# Reshaping a minibinder for an Actinomycetes polymer-forming protein

Here is our target, a polymer-forming protein from Actinomycetes, or possibly one domain of it: MDHEHALDIHILADGSEERRQPWVITDGHERLTGAHSGGVCVHAEASFEVARRGRLSGSLSLQPGSSARIAGQHAGSLHVGAGAVAEVVGDQSGSVHVEDGGLVKVHPGGKLAGSLHVAGLVENRGIRGGPVQVSGGVVEDLDGGSVKQPTKGPRGENVYRW

And here is the 90-residue helical binder we started with: SKLLKVFEKVLKFVKNKDSKYAAVDFLENNFGDLKEYIEDFAEEIKSSSSDPDDQEKIDELKEVFDQLRANVDDIENVIKSLEIMIDLLK

Co-folded model of the target and the binder:
Amino acid sequence: MDHEHALDIHILADGSEERRQPWVITDGHERLTGAHSGGVCVHAEASFEVARRGRLSGSLSLQPGSSARIAGQHAGSLHVGAGAVAEVVGDQSGSVHVEDGGLVKVHPGGKLAGSLHVAGLVENRGIRGGPVQVSGGVVEDLDGGSVKQPTKGPRGENVYRW
Amino acid sequence: SKLLKVFEKVLKFVKNKDSKYAAVDFLENNFGDLKEYIEDFAEEIKSSSSDPDDQEKIDELKEVFDQLRANVDDIENVIKSLEIMIDLLK
């Protein structure tokens, strides 16, 4: 089965749930300037932007050969497929999953505040501060890129505060 | 509280997913909204309570949630963290 989530379950503030279709972008360029709480799937040769005032709280999935730019805020997961490119100028606070052949570029001022799972390449010229799992890929801190160190919680666990 | 109902529902859905991947996907599709609900709840308590124990509970709730998000692939730990959050909200 094609696994776009026709059955995406979103939990509402009152504890009820809602079934949502993801926003599928098959061509061209789409730009989010307000709030969106559903998932977004970007197909090959299409592109997507979370504008400076945009706020995406659902997942962002980049199919092979697609691209995205996060200038605003993204609090959901970011999945970057082979040959896909994500550019982070704003705040990525959900997890990041970079497939072999995928690329994430964090620009000056950009933030990666979630967990990072890298089979492809991450070029950090901003700030990253979350757990990192590398499975054949590379994370490079370049040109003043920095790593925010965690603090220790009560049980010795790493705590990433932003 | 409504936030208690939210996290009880989250725990229910996480436990009922067919696979680890499905549970992680569900969580990550909801993390942004859940964080906003926690922040809204925290603001309500800040404006309506002078009890330092309430603020300490809120700080712990936020901490456990941030840890949960940071380690979402560890589903057993996620379930434990959700149970802690639920206990804090009772």

The site spanned strands and loops. Binder helices 1 and 2 met the target's I9 to E17, helix 2 also reached target serines S59, S77 and S95, and helix 3 lay against the target's V159 and R161. Every structure and effect I describe comes from a computed prediction of the interface, with nothing measured.

## E63A

The first design changed E to A at position 63, in helix 3, and was predicted to engage the target about as strongly as the starting binder. Alanine gave up a salt bridge with target R161, suggesting that this charge pair was dispensable. The starting binder remained the current lead.

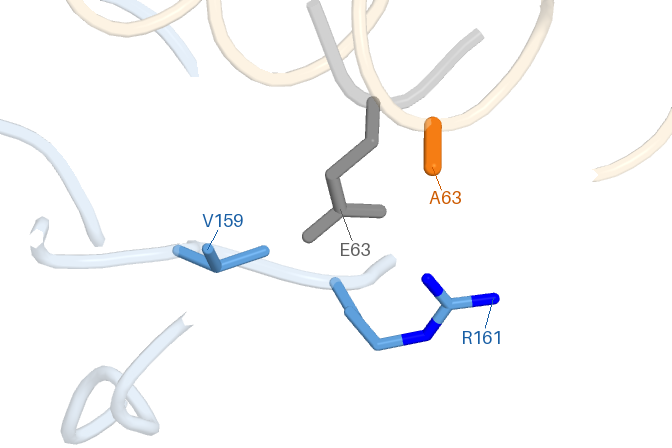
E63A beside target V159 and R161, with the old side chain gray, the new one orange and target residues blue. Only one of the repeated predictions is pictured each time, with dashes for its possible hydrogen bonds; some don't hold up in repeat predictions, and the text doesn't count them.

## K5L, F13E and E63V

Changing K to L at position 5, F to E at 13 and E to V at 63 was roughly neutral for predicted affinity. In helix 1, position 5 stayed peripheral, while E13 traded contact with target I9 and I11 for a like charge near target E17. V63 settled against target P154 and V159, perhaps compensating. The current lead stayed.

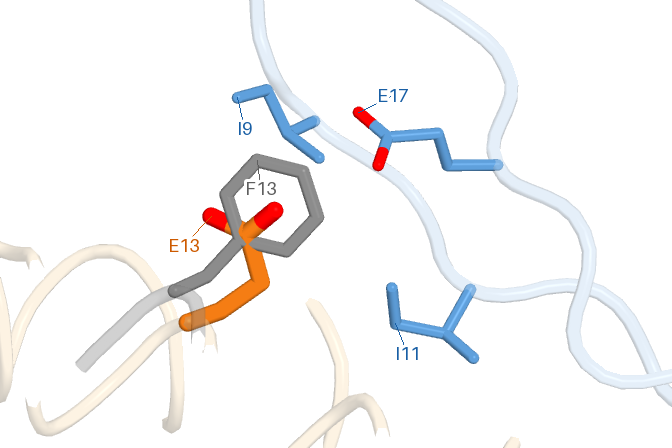
F13E with target I9, I11 and E17.

## F13A, F26Y and E28R

Next came F to A at position 13, F to Y at 26 and E to R at 28. In a word, the prediction was worse, and we dropped them. Both phenylalanines had covered target I9 and I11, and E28, in helix 2, had hydrogen-bonded to target S77 and S95. The model could not place this variant reliably, so its contacts offered no explanation.

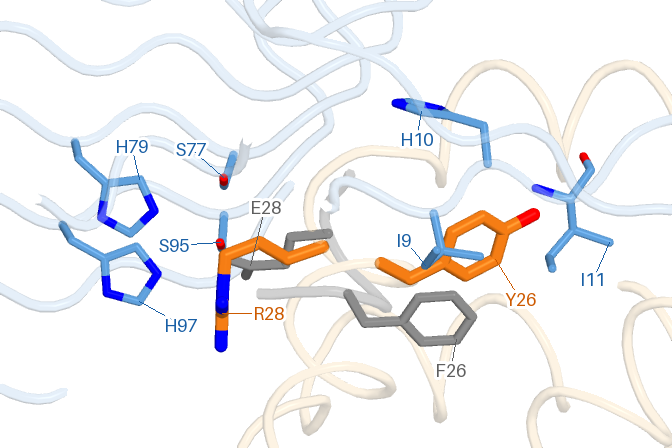
E28R and F26Y, laid onto the earlier design's pose, with target I9, I11, S77 and S95.

## V6E and Q67N

V to E at position 6, with Q to N at 67, made predicted binding weaker, and neither was kept. V6, in helix 1, had rested against target A13, and Q67, in helix 3, against target V159. More polar replacements may suit those greasy neighbours poorly, but the new pose was too uncertain to tell.

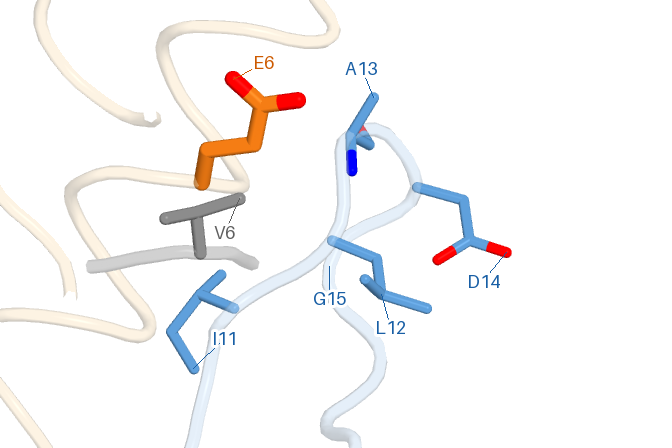
V6E near target I11 through G15.

## G32I

The thing to know about G to I at position 32 is that it strengthened the predicted interaction. This helix 2 glycine had only grazed target S57 and A75, whereas isoleucine nestled against both, probably filling empty space. This design became the current lead.

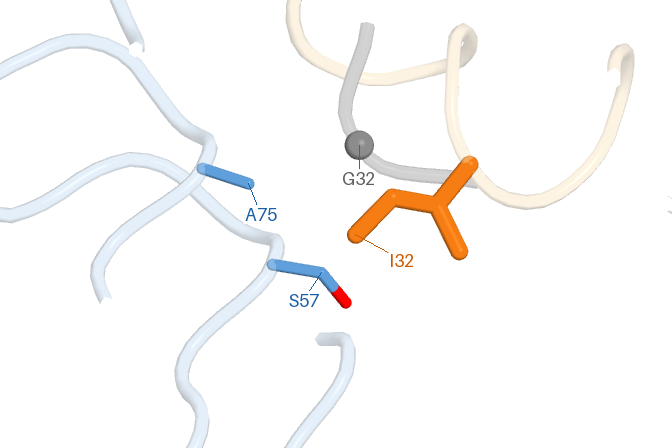
G32I with target S57 and A75.

## A70S and N77F

The variant with A to S at position 70 and N to F at 77 was predicted to engage the target more strongly than the current lead. S70, in helix 3, came within reach of target Y160. In helix 4, F77 lay against target R155 and E157, where asparagine had only brushed R155. An aromatic ring can cover such long side chains, though either mutation could have helped. Both were carried forward.

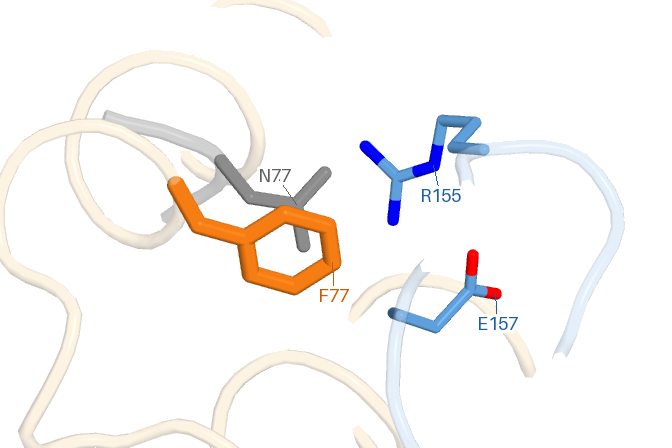
N77F with target R155 and E157.

## E28Q and N71Q

E to Q at position 28, together with N to Q at 71, sharply reduced predicted affinity. E28 had hydrogen-bonded to the side chain and backbone of target S95, and N71, in helix 3, to the backbone of target N158. Lost charge or added length may have disturbed those bonds, but no dependable pose emerged. We kept the current lead.

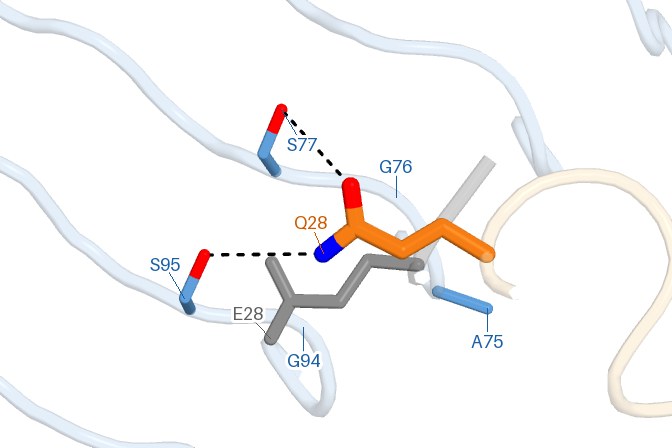
E28Q with target S77, G94 and S95.

## K5S, N71Q and F77R

For K to S at position 5, N to Q at 71 and F to R at 77, my one-word summary of the prediction is worse. S5 lost even lysine's faint contact, Q71 lost the backbone bond to target N158, and R77 left target R155 and E157, possibly repelled by the arginine. None was retained.

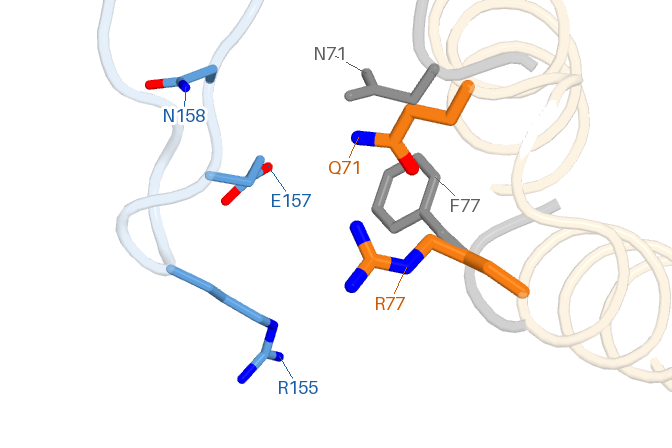
N71Q and F77R with target R155, E157 and N158.

## Y21I and E28D

Y to I at position 21 and E to D at 28, both in helix 2, made predicted binding much stronger. I21 touched target H97, as tyrosine had. D28 kept the bonds to target S95 and also fitted against target G76 and S77, while binder D25 and N29 gained contacts with that same S77. The shorter acid may have seated the helix better, although it was not tested alone. This became the current lead.

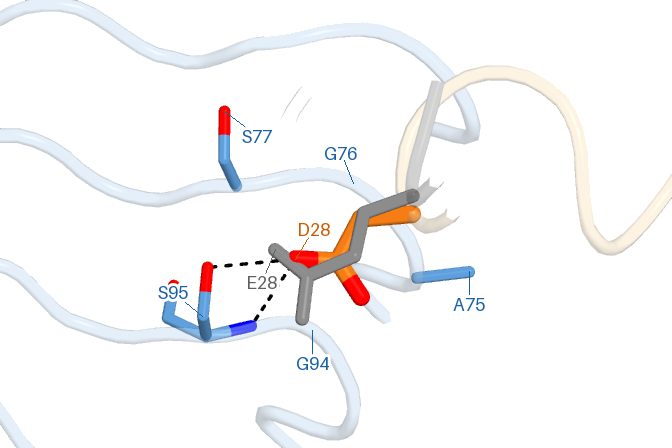
E28D with target G76, S77, G94 and S95.

## D28K and N30L

What matters about D to K at position 28 and N to L at 30 is that they greatly weakened the predicted interaction. Lysine reversed the charge facing target S95, and leucine's side chain could not replace N30's hydrogen bonds from helix 2 to the backbone of target I9 and I11. Either could be responsible, since the pose was unresolved. Both were discarded.

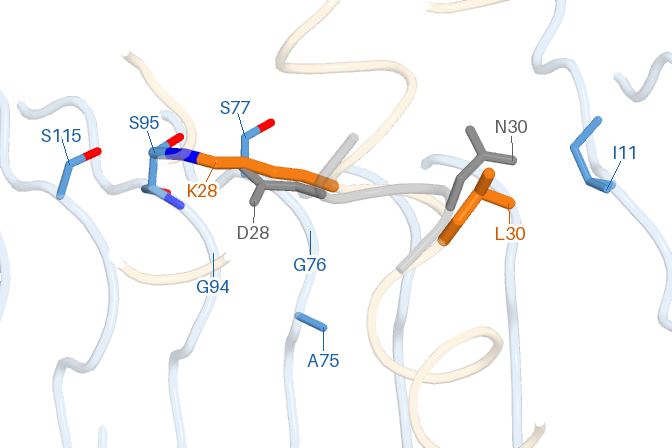
D28K and N30L with target I11, S77 and S95.

## V6L and D33Y

The design with V to L at position 6 and D to Y at 33 was predicted to engage the target far less strongly than the current lead. In helix 2, Y33 turned marginal contacts into packing against target H10 and a backbone bond to target S57. But L6 lost target A13, and binder K9 lost its bonds to target G15 and E17. The added bulk perhaps displaced helix 1. The current lead stood.

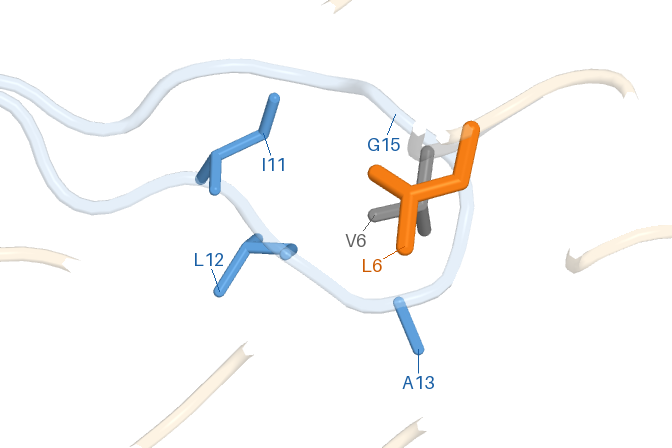
V6L with target I11, A13 and G15.

## V6L, K9Q and D73E

V to L at position 6, K to Q at 9 and D to E at 73 lowered predicted affinity. This time L6 kept both target I11 and A13. E73, in a loop, retained the bond to target S115 and added one to target H117. In helix 1, however, Q9 lost lysine's bonds to target G15 and E17, a plausible cost. We carried nothing forward.

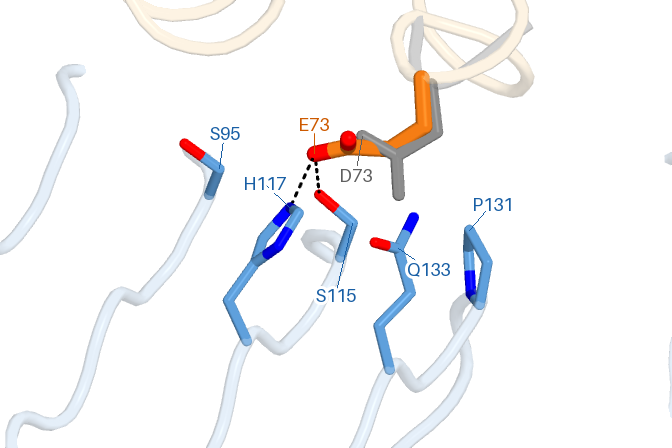
D73E with target S115, H117 and P131.

## F13V, N29T and Q67S

If I had to sum up F to V at position 13, N to T at 29 and Q to S at 67, the predicted verdict would be better. V13 largely withdrew from the target. T29, in helix 2, left target S59 and S77 for target D8 and H10, while binder D28 gained a bond to S77. S67 added a hydrogen bond to target E157. Smaller side chains may have eased the fit, but the credit cannot be divided. This became the current lead.

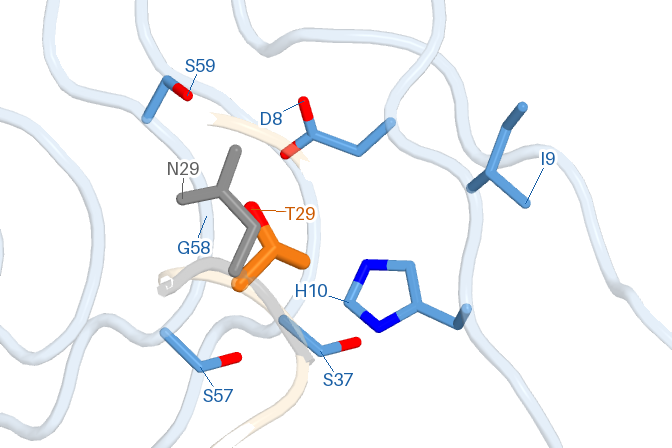
N29T with target D8, H10 and S59.

## S70N and F77Y

S to N at position 70, with F to Y at 77, made predicted binding weaker. N70 kept the backbone bond to target Y160 but lost contact with target V159. Y77 added a hydrogen bond to target R155, while binder I84 lost touch with that arginine. The extra bond apparently did not repay the lost packing, and the current lead stayed.

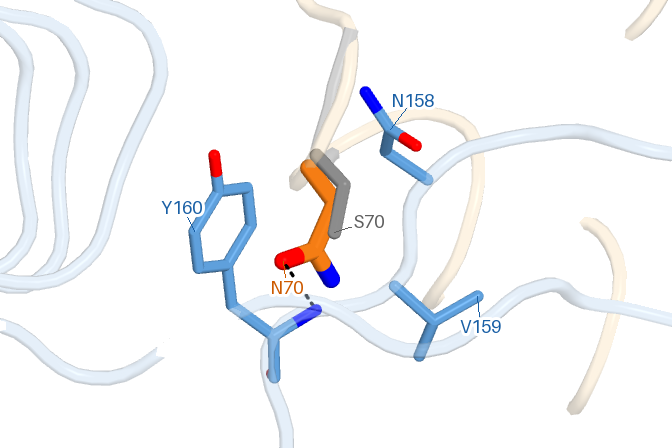
S70N with target N158, V159 and Y160.

## D28M

The point about D to M at position 28 is that, alone, it severely weakened the predicted interaction. Methionine still lay against target G76 and G94, and its backbone bonded to target S57, but aspartate's bonds to target S77 and S95 vanished. Filling this space was apparently no substitute for pairing with the serines. We kept aspartate.

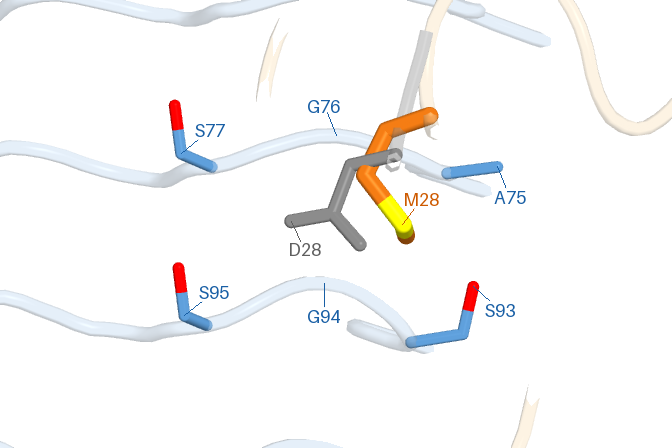
D28M with target G76, S77, G94 and S95.

## What this target wants

The best design combined F13V, Y21I, E28D, N29T, G32I, Q67S, A70S, N77F and nothing else. It had a confidently modelled interface and was predicted to bind far better than the start.

Here is its sequence: SKLLKVFEKVLKVVKNKDSKIAAVDFLDTNFIDLKEYIEDFAEEIKSSSSDPDDQEKIDELKEVFDSLRSNVDDIEFVIKSLEIMIDLLK

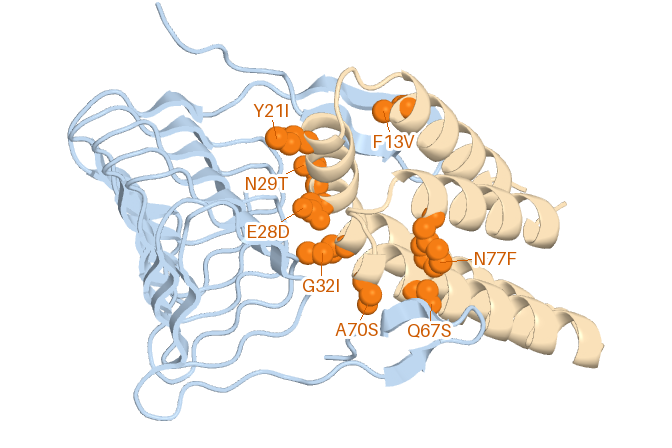
The final complex, with the target pale blue, the binder pale orange and side chains differing from the start as orange spheres.

The predictions favor an acid at binder position 28, probably aspartate, facing target S77 and S95. Every design without an acid there fared worse. They also favor isoleucine at 32, against target A75. Those positions had single mutations behind them, whereas the remaining preferences are inferences from combined changes.

Along the target's I9 to E17, the predictions favor keeping binder V6 and F26 for nonpolar contact, K9 for its salt bridge and N30 for backbone bonds. Binder Y37 also gripped this stretch, but was never varied. Along the target's R155 to Y160, they favor small serines at binder positions 67 and 70, asparagine at 71 and phenylalanine at 77.

The binder's F13 and the salt bridge from its position 63 appeared dispensable. What the predictions discourage is losing the acid at 28, replacing V6, lengthening N71, or trading F77 for a more polar side chain.